Researcher: The target is a ferrous iron transporter FeoA-like domain-containing protein, or possibly one domain of it: MSTLKDVKVGQTVTVVKLHGQGALKRRIMDMGLTKGTEVFVRKVAPLGDPIELNVRGYELSIRKEDAANIEVE

The starting binder is this nanobody: EVQLVESGGRLVRTGGSLRLSCAASGSTFSIYNQGWFRQAPGKEREVVALIKVRSGKTWHADFVKGRFTISRDNAKNTVYLQMNSLKPEDTAVYYCAAFLDLAFGFYWGQGTQVTVSS

Predicted structure:
Amino acid sequence: MSTLKDVKVGQTVTVVKLHGQGALKRRIMDMGLTKGTEVFVRKVAPLGDPIELNVRGYELSIRKEDAANIEVE
Amino acid sequence: EVQLVESGGRLVRTGGSLRLSCAASGSTFSIYNQGWFRQAPGKEREVVALIKVRSGKTWHADFVKGRFTISRDNAKNTVYLQMNSLKPEDTAVYYCAAFLDLAFGFYWGQGTQVTVSS
Repeated sequence: MSTLKDVKVGQTVTVVKLHGQGALKRRIMDMGLTKGTEVFVRKVAPLGDPIELNVRGYELSIRKEDAANIEVE
Repeated sequence: EVQLVESGGRLVRTGGSLRLSCAASGSTFSIYNQGWFRQAPGKEREVVALIKVRSGKTWHADFVKGRFTISRDNAKNTVYLQMNSLKPEDTAVYYCAAFLDLAFGFYWGQGTQVTVSS
């Protein structure tokens, strides 16, 4: 299973499934990171975390541990 | 802790205008991004507009682009949603939210009902 954590900078992927439960999953869904949404990985901060994304034209930061819950293709 | 209170929701006619307000209180208002979300009956909550606290950059969902405008008044600790050219499809409970990013929690208001009649 490929997750958003493993995506290289400069690549666009599509969300397949959101894993996990609770408030984080709800926030991910609220921001539109749902099945079929394209996500561009803009950069990774100098210390390797967080990951900076572009989703539907807005910029978001996500931690690697949280990105591991977002299955992509 | 941030507390958010929405106001301004009401019944309006198709083609009408309405301005929603979100008054924030609490010690850390100036560090949170803010946004408007909506939930129509039987549908998932969806993001409508966002404003970044540091840059002031705004974003609007395609389904409201050109019709709705988010803005922020730092002196009043208030975020607005100017809603023009309203359609029946815009009928929903509108929620204000404050957040840092996905990794942190969101603060939500209780919502304000907007109803657009044909």

Where do they meet?

Modeller: All structures and outcomes here are computed, not measured. Numbering is sequential along each chain, with no antibody scheme.

The site combines a target helix carrying Arg26, Arg27, Asp30 and Met31 with a strand running from Tyr58 to Ile62. The binder's CDR3 loop spans both, while CDR2 lies mainly against the start of the strand. From the binder's framework, Glu44 and Arg45 form salt bridges with target Arg26 and Asp30, respectively.

Researcher: The first round is L102D+A103E. How does it fare?

Modeller: Predicted binding is greatly reduced. In the starting CDR3, Leu102 nestles against target Arg27, Ile28, Met31, Leu60 and Ile62, and binder Ala103 touches target Arg63. The variant has no reliable pose, so its contacts are unknown. Burying aspartate among mostly hydrophobic groups is probably costly, though either substitution could contribute.

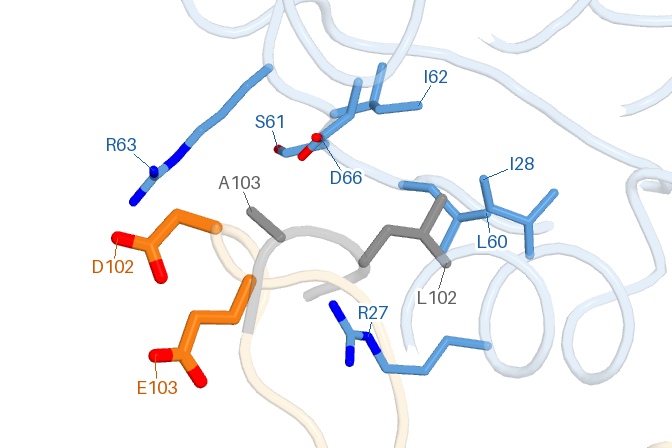
L102D+A103E is overlaid on the starting pose near target Ile28, Leu60, Ile62 and Arg63, with old side chains gray, new ones orange and target residues blue. Throughout, dashed lines are the polar contacts of just the one model drawn; the text counts only contacts that most of the models share.

Researcher: What about F99L, also in CDR3?

Modeller: It is predicted to bind more weakly than the start, which remains the incumbent. Binder Phe99 rests against target Met31. Leucine is still hydrophobic but may fill that space less well than a ring; its placement is too uncertain to tell.

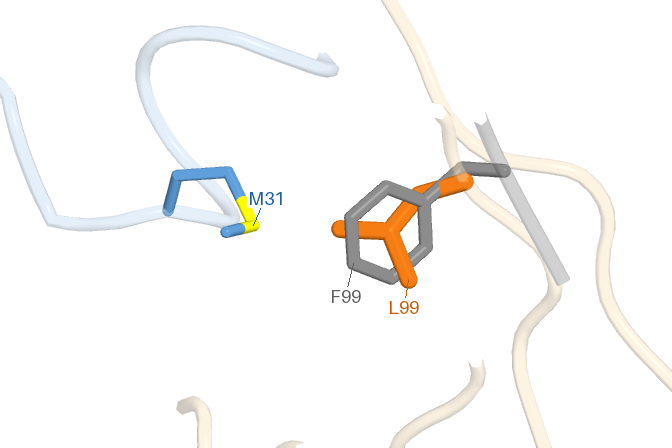
F99L is overlaid on the starting pose beside target Met31.

Researcher: And K52R+F99T?

Modeller: Predicted affinity decreases sharply. Lys52 in CDR2 hydrogen-bonds to the backbone of target Glu59. With no dependable model of the variant, I can only infer that arginine alters that geometry, that the small threonine leaves target Met31 poorly covered, or both.

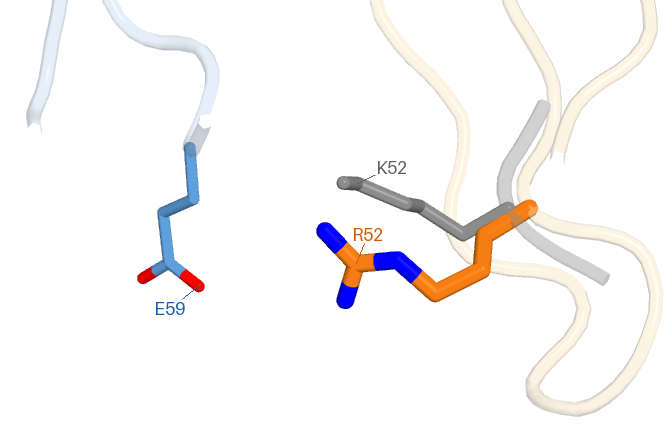
K52R is superimposed on the starting pose beside target Glu59.

Researcher: What does W59E do in CDR2?

Modeller: It is computed to be strongly unfavorable. Binder Trp59 lies across target Arg56, Gly57 and Tyr58 and hydrogen-bonds to the Arg56 backbone. Glutamate has neither the broad ring nor its hydrogen-bond donor, which may explain why no convincing complex emerges.

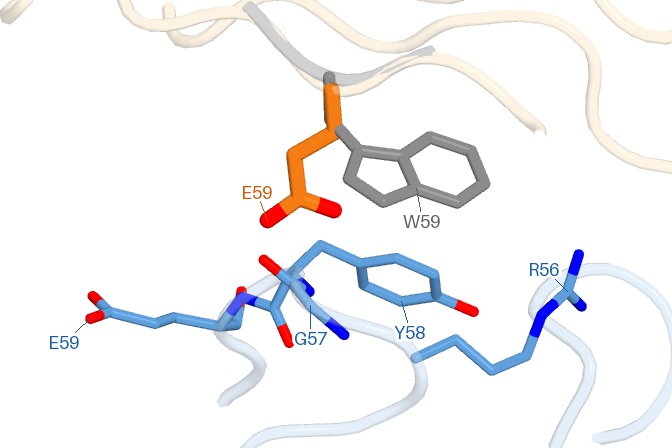
W59E is set in the starting pose with target Arg56, Gly57, Tyr58 and Glu59.

Researcher: How does L102F compare with the incumbent?

Modeller: It is predicted to bind far more weakly, and cannot be placed with confidence. Binder Leu102 fits between the target's helix and strand. Phenylalanine is also hydrophobic but larger and flatter, suggesting that shape matters here as well as greasiness.

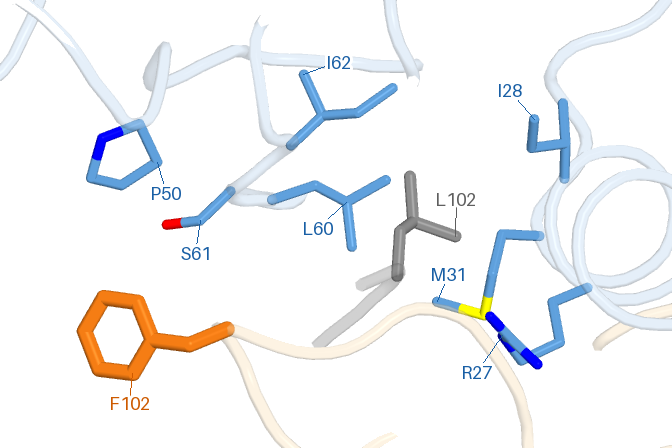
L102F is overlaid on the starting pose among target Ile28, Met31, Leu60 and Ile62.

Researcher: What happens with L50K+G105H?

Modeller: Predicted binding is much reduced. Leu50 in CDR2 contacts target Met31 and Tyr58, while Gly105 in CDR3 only grazes target Arg27. The new arrangement is unresolved. Lysine could bring charge into a nonpolar contact, and histidine could crowd the loop, but their effects cannot be separated.

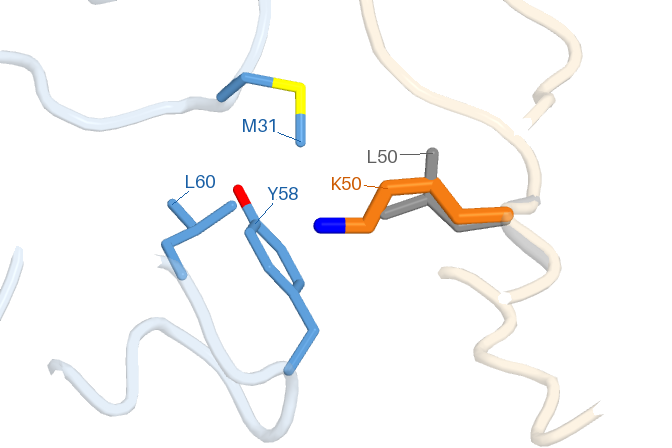
L50K is superimposed on the starting pose near target Met31, Tyr58 and Leu60.

Researcher: And L102Q+F106H, both in CDR3?

Modeller: The pair is computed to be highly unfavorable, leaving no trustworthy pose. Binder Phe106 normally leans on target Arg27 and Met31, as does binder Leu102. Both replacements are more polar, so they plausibly weaken the hydrophobic cover over the helix.

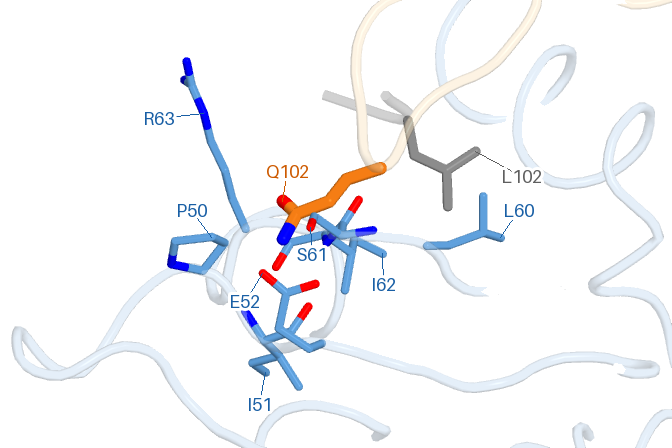
L102Q is set in the starting pose near target Pro50, Leu60, Ser61 and Ile62.

Researcher: What does the round with K52Y+G105D give?

Modeller: A large decrease in predicted affinity. Tyrosine may forfeit binder Lys52's hydrogen bond to the target strand. Aspartate might seem suited to nearby target Arg27, but no reliable structure supports that pairing, and it replaces a glycine whose flexibility CDR3 may need.

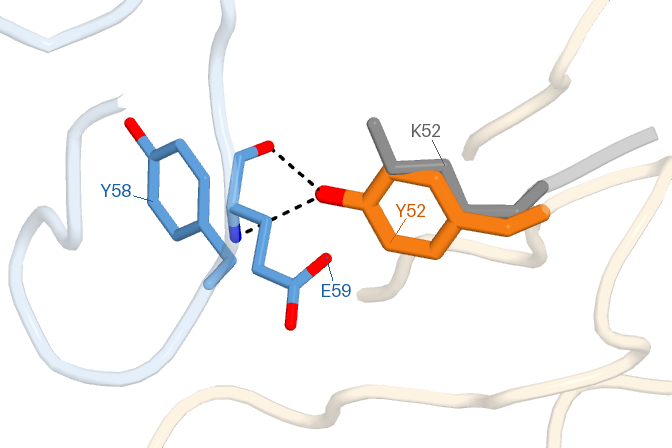
K52Y is shown with target Tyr58 and Glu59.

Researcher: How about F106P?

Modeller: Predicted binding is severely reduced. Proline cannot reproduce the phenyl ring's reach toward target Arg27 and Met31, and it also constrains the backbone. Lost packing or a distorted CDR3 could each explain the absence of a well-defined complex.

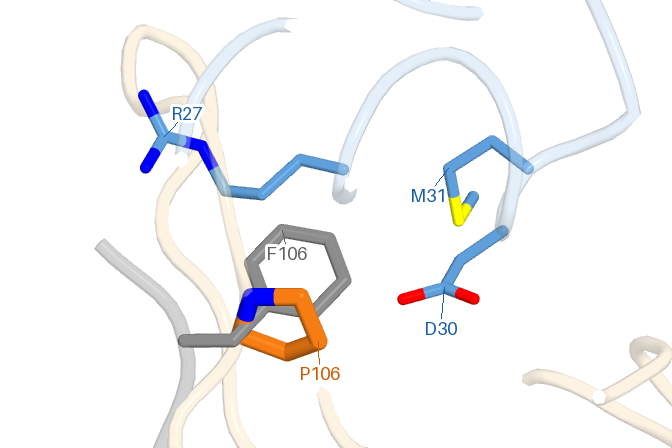
F106P is overlaid on the starting pose beside target Arg27, Asp30 and Met31.

Researcher: What comes of W59I+A103Y?

Modeller: This variant is predicted to bind much more weakly, and its contacts are uncertain. Isoleucine cannot donate tryptophan's side-chain hydrogen bond to target Arg56, while tyrosine adds considerable bulk where alanine meets target Arg63. Either could be responsible.

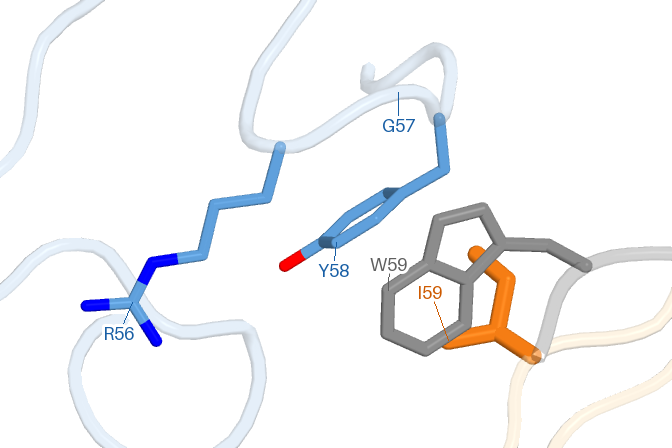
W59I is shown with target Arg56, Gly57 and Tyr58.

Researcher: And W59M+F106Q?

Modeller: Predicted affinity decreases steeply. The binder gives up two aromatic rings, one against target Arg56 through Tyr58 and the other against target Arg27 and Met31. No clear pose results, perhaps because flexible chains replace flat surfaces on both sides of the site.

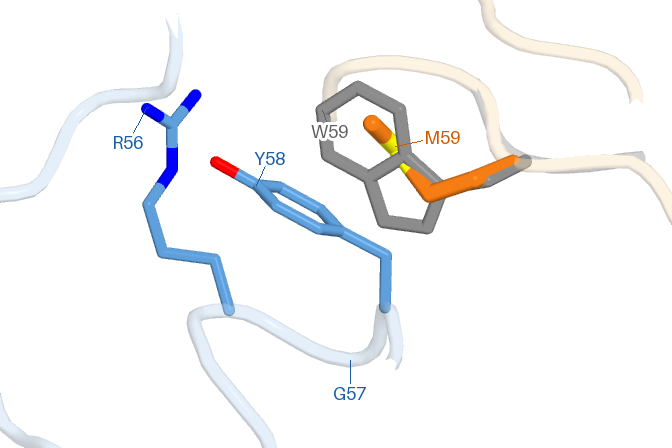
W59M is superimposed on the starting pose near target Arg56, Gly57 and Tyr58.

Researcher: Where does W59L+L102K stand?

Modeller: It is computed to be very unfavorable. Leucine offers less surface than tryptophan to target Tyr58, and lysine would bring a charge toward target Leu60 and Ile62. Both explanations rest on the incumbent's contacts, since the variant's are undetermined.

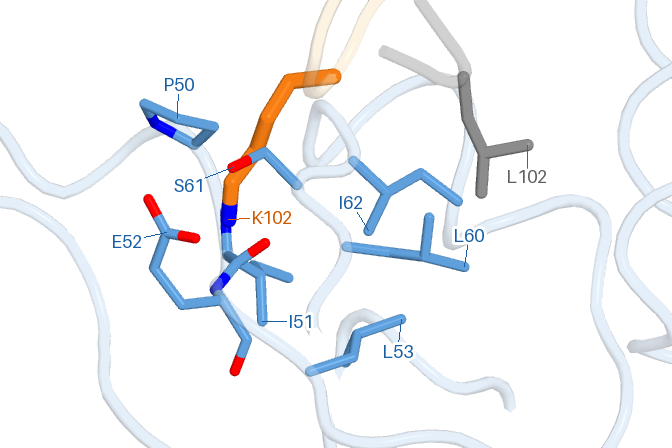
L102K is set in the starting pose near target Glu52, Leu53, Leu60 and Ile62.

Researcher: What about L102Q by itself?

Modeller: Predicted binding is greatly reduced, with no credible pose. Glutamine is near leucine in size, but its amide would face largely nonpolar target side chains. Together with L102F, this suggests that the position needs both hydrophobicity and a leucine-like shape.

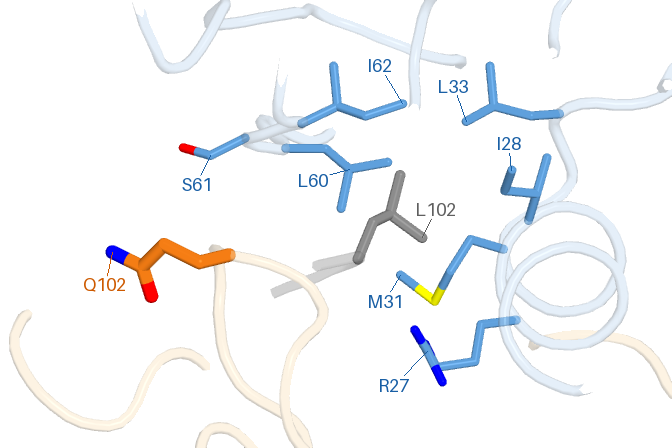
L102Q is overlaid on the starting pose among target Ile28, Met31, Leu33, Leu60 and Ile62.

Researcher: How does G105R fare?

Modeller: It is predicted to bind far more weakly. Glycine's faint contact with target Arg27 hardly explains that, and the variant cannot be positioned reliably. Charge repulsion is possible, but the histidine and aspartate variants also fare poorly, albeit with second substitutions. A need for glycine's small size or backbone freedom would fit all three.

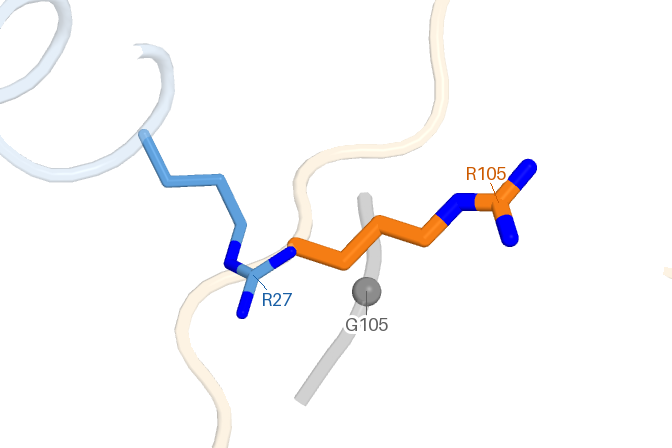
G105R is superimposed on the starting pose beside target Arg27.

Researcher: And L102Q+F104W?

Modeller: Predicted affinity decreases greatly, and the binding geometry is unclear. Binder Phe104 hydrogen-bonds to target Arg27 through its backbone, which tryptophan could in principle preserve. Because L102Q is already so damaging alone, this round says little about F104W.

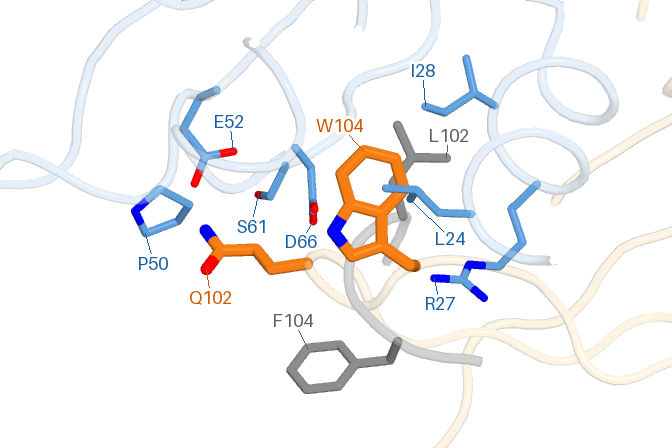
L102Q+F104W is set in the starting pose near target Leu24, Arg27, Ile28 and Ser61.

Researcher: What does F106Q do alone?

Modeller: It is computed to be strongly unfavorable. The ring against target Arg27 and Met31 becomes a polar amide, and no dependable complex remains. Along with the histidine and proline variants, this points to a preference for a large hydrophobic ring.

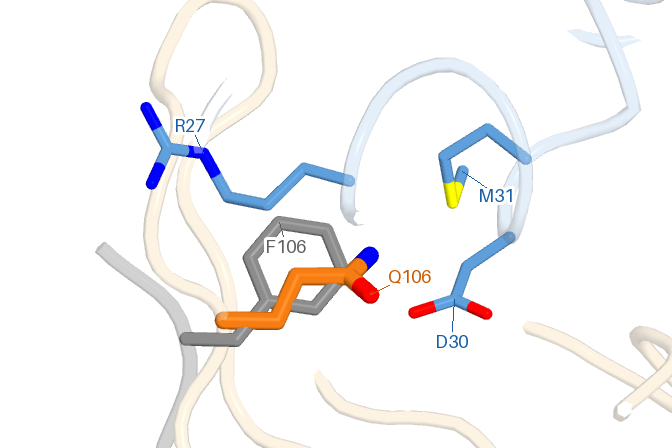
F106Q is overlaid on the starting pose beside target Arg27, Asp30 and Met31.

Researcher: What happens with Q34V+A103G?

Modeller: Predicted binding is improved, and this variant replaces the start as the incumbent. Binder position 34, in CDR1, has no persistent target contact as glutamine or valine. At binder position 103, alanine's packing against target Arg63 gives way to glycine's glancing contacts with target Leu24, Arg27 and Asp66.

Elsewhere, framework Arg45 gains packing against target Asp30, and framework Val47 gains a backbone-to-backbone hydrogen bond with that aspartate and contact with target Met31. Binder Lys52 loses its hydrogen bond to target Glu59, and binder Leu102 its packing against target Arg27 and Met31. Glycine may let the loop settle differently, or valine may act within the nanobody; neither substitution is isolated.

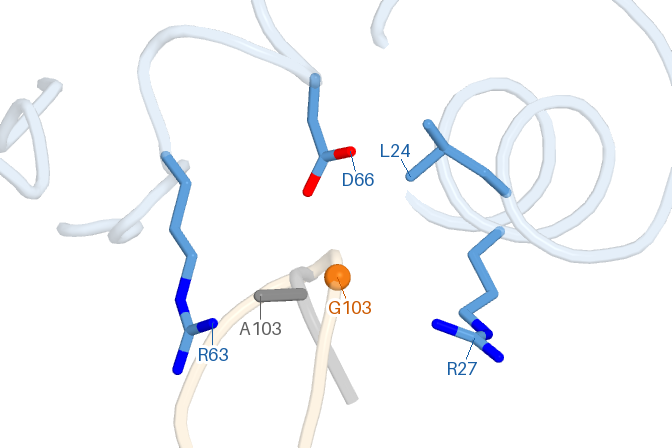
A103G is shown with target Leu24, Arg27, Arg63 and Asp66.

Researcher: On that incumbent, how does L100V+D101I fare?

Modeller: Predicted affinity decreases, so the pair is not kept. Binder Leu100 brushes target Ser61, whereas valine makes no steady contact. Binder Asp101 touches target Ser61 and forms a salt bridge with target Arg63, though it sits near the like-charged target Asp66. Isoleucine contacts the same serine and arginine but cannot form the bridge.

Binder Val47 also loses both its new contacts, and binder Trp59 its packing against target Arg56. These losses may outweigh a salt bridge gained between binder Glu44 and target Arg26, and new packing of binder Phe99 against target Leu60.

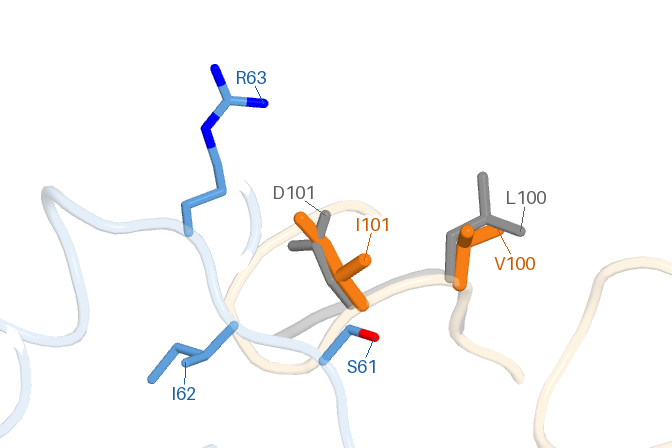
L100V+D101I is shown with target Ser61, Ile62 and Arg63.

Researcher: And F106W on the same incumbent?

Modeller: It is predicted to bind more tightly and is carried forward. In this background binder Phe106 contacts only target Arg27, while tryptophan reaches both Arg27 and Met31. The larger ring plausibly covers more of the helix, offering an aromatic face to arginine and methionine alike.

Binder Asn33 gains a hydrogen bond to target Tyr58, and both it and binder Lys52 now lie against that ring. Lost are the salt bridge from binder Lys52 to target Glu59, the contact of binder Trp59 with target Gly57, and the backbone hydrogen bond from binder Leu102 to target Arg27.

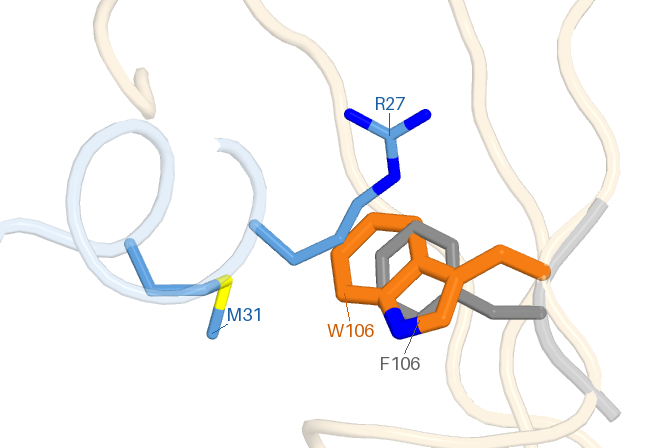
F106W is shown with target Arg27 and Met31.

Researcher: Which design is best overall?

Modeller: The one carrying Q34V+A103G+F106W, which has a confidently modelled interface and is predicted to bind far more tightly than the start: EVQLVESGGRLVRTGGSLRLSCAASGSTFSIYNVGWFRQAPGKEREVVALIKVRSGKTWHADFVKGRFTISRDNAKNTVYLQMNSLKPEDTAVYYCAAFLDLGFGWYWGQGTQVTVSS

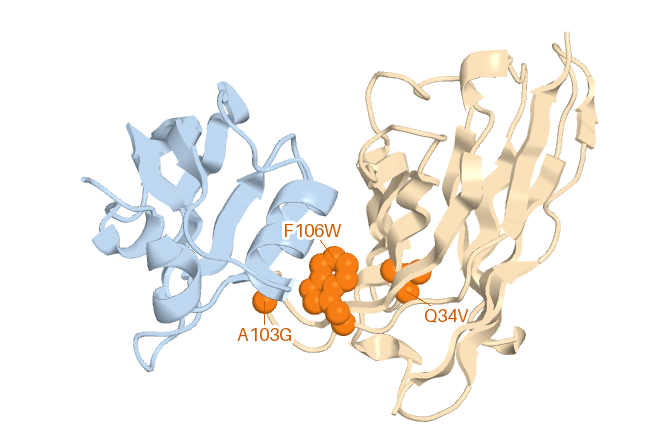
The final complex shows the target in pale blue and the binder in pale orange, with side chains that differ from the start as orange spheres.

Researcher: What does this target want from a binder?

Modeller: The predictions favor close hydrophobic cover around target Met31, supplied in the final binder by Phe37, Val47, Leu50, Phe99, Leu102 and Trp106. Leucine suits binder position 102, where it also reaches target Leu33, Leu60 and Ile62 and pairs its backbone with that of target Ser61. Aromatic rings are preferred nearby: phenylalanine over leucine at binder position 99, and tryptophan over phenylalanine at 106.

Around target Tyr58, they favor binder Trp59, which combines broad packing with a hydrogen bond to the backbone of target Arg56. Further polar contacts link binder Asn33 to target Tyr58, binder Arg45 to target Asp30, and binder Lys52 once more to the backbone of target Glu59. Glycine is favored at binder position 105, and also at 103 when accompanied by Val34.

The predictions argue against polar or bulkier residues at binder position 102, against removing the rings at 59, 99 or 106, and against assuming that a glycine with little target contact is free to change.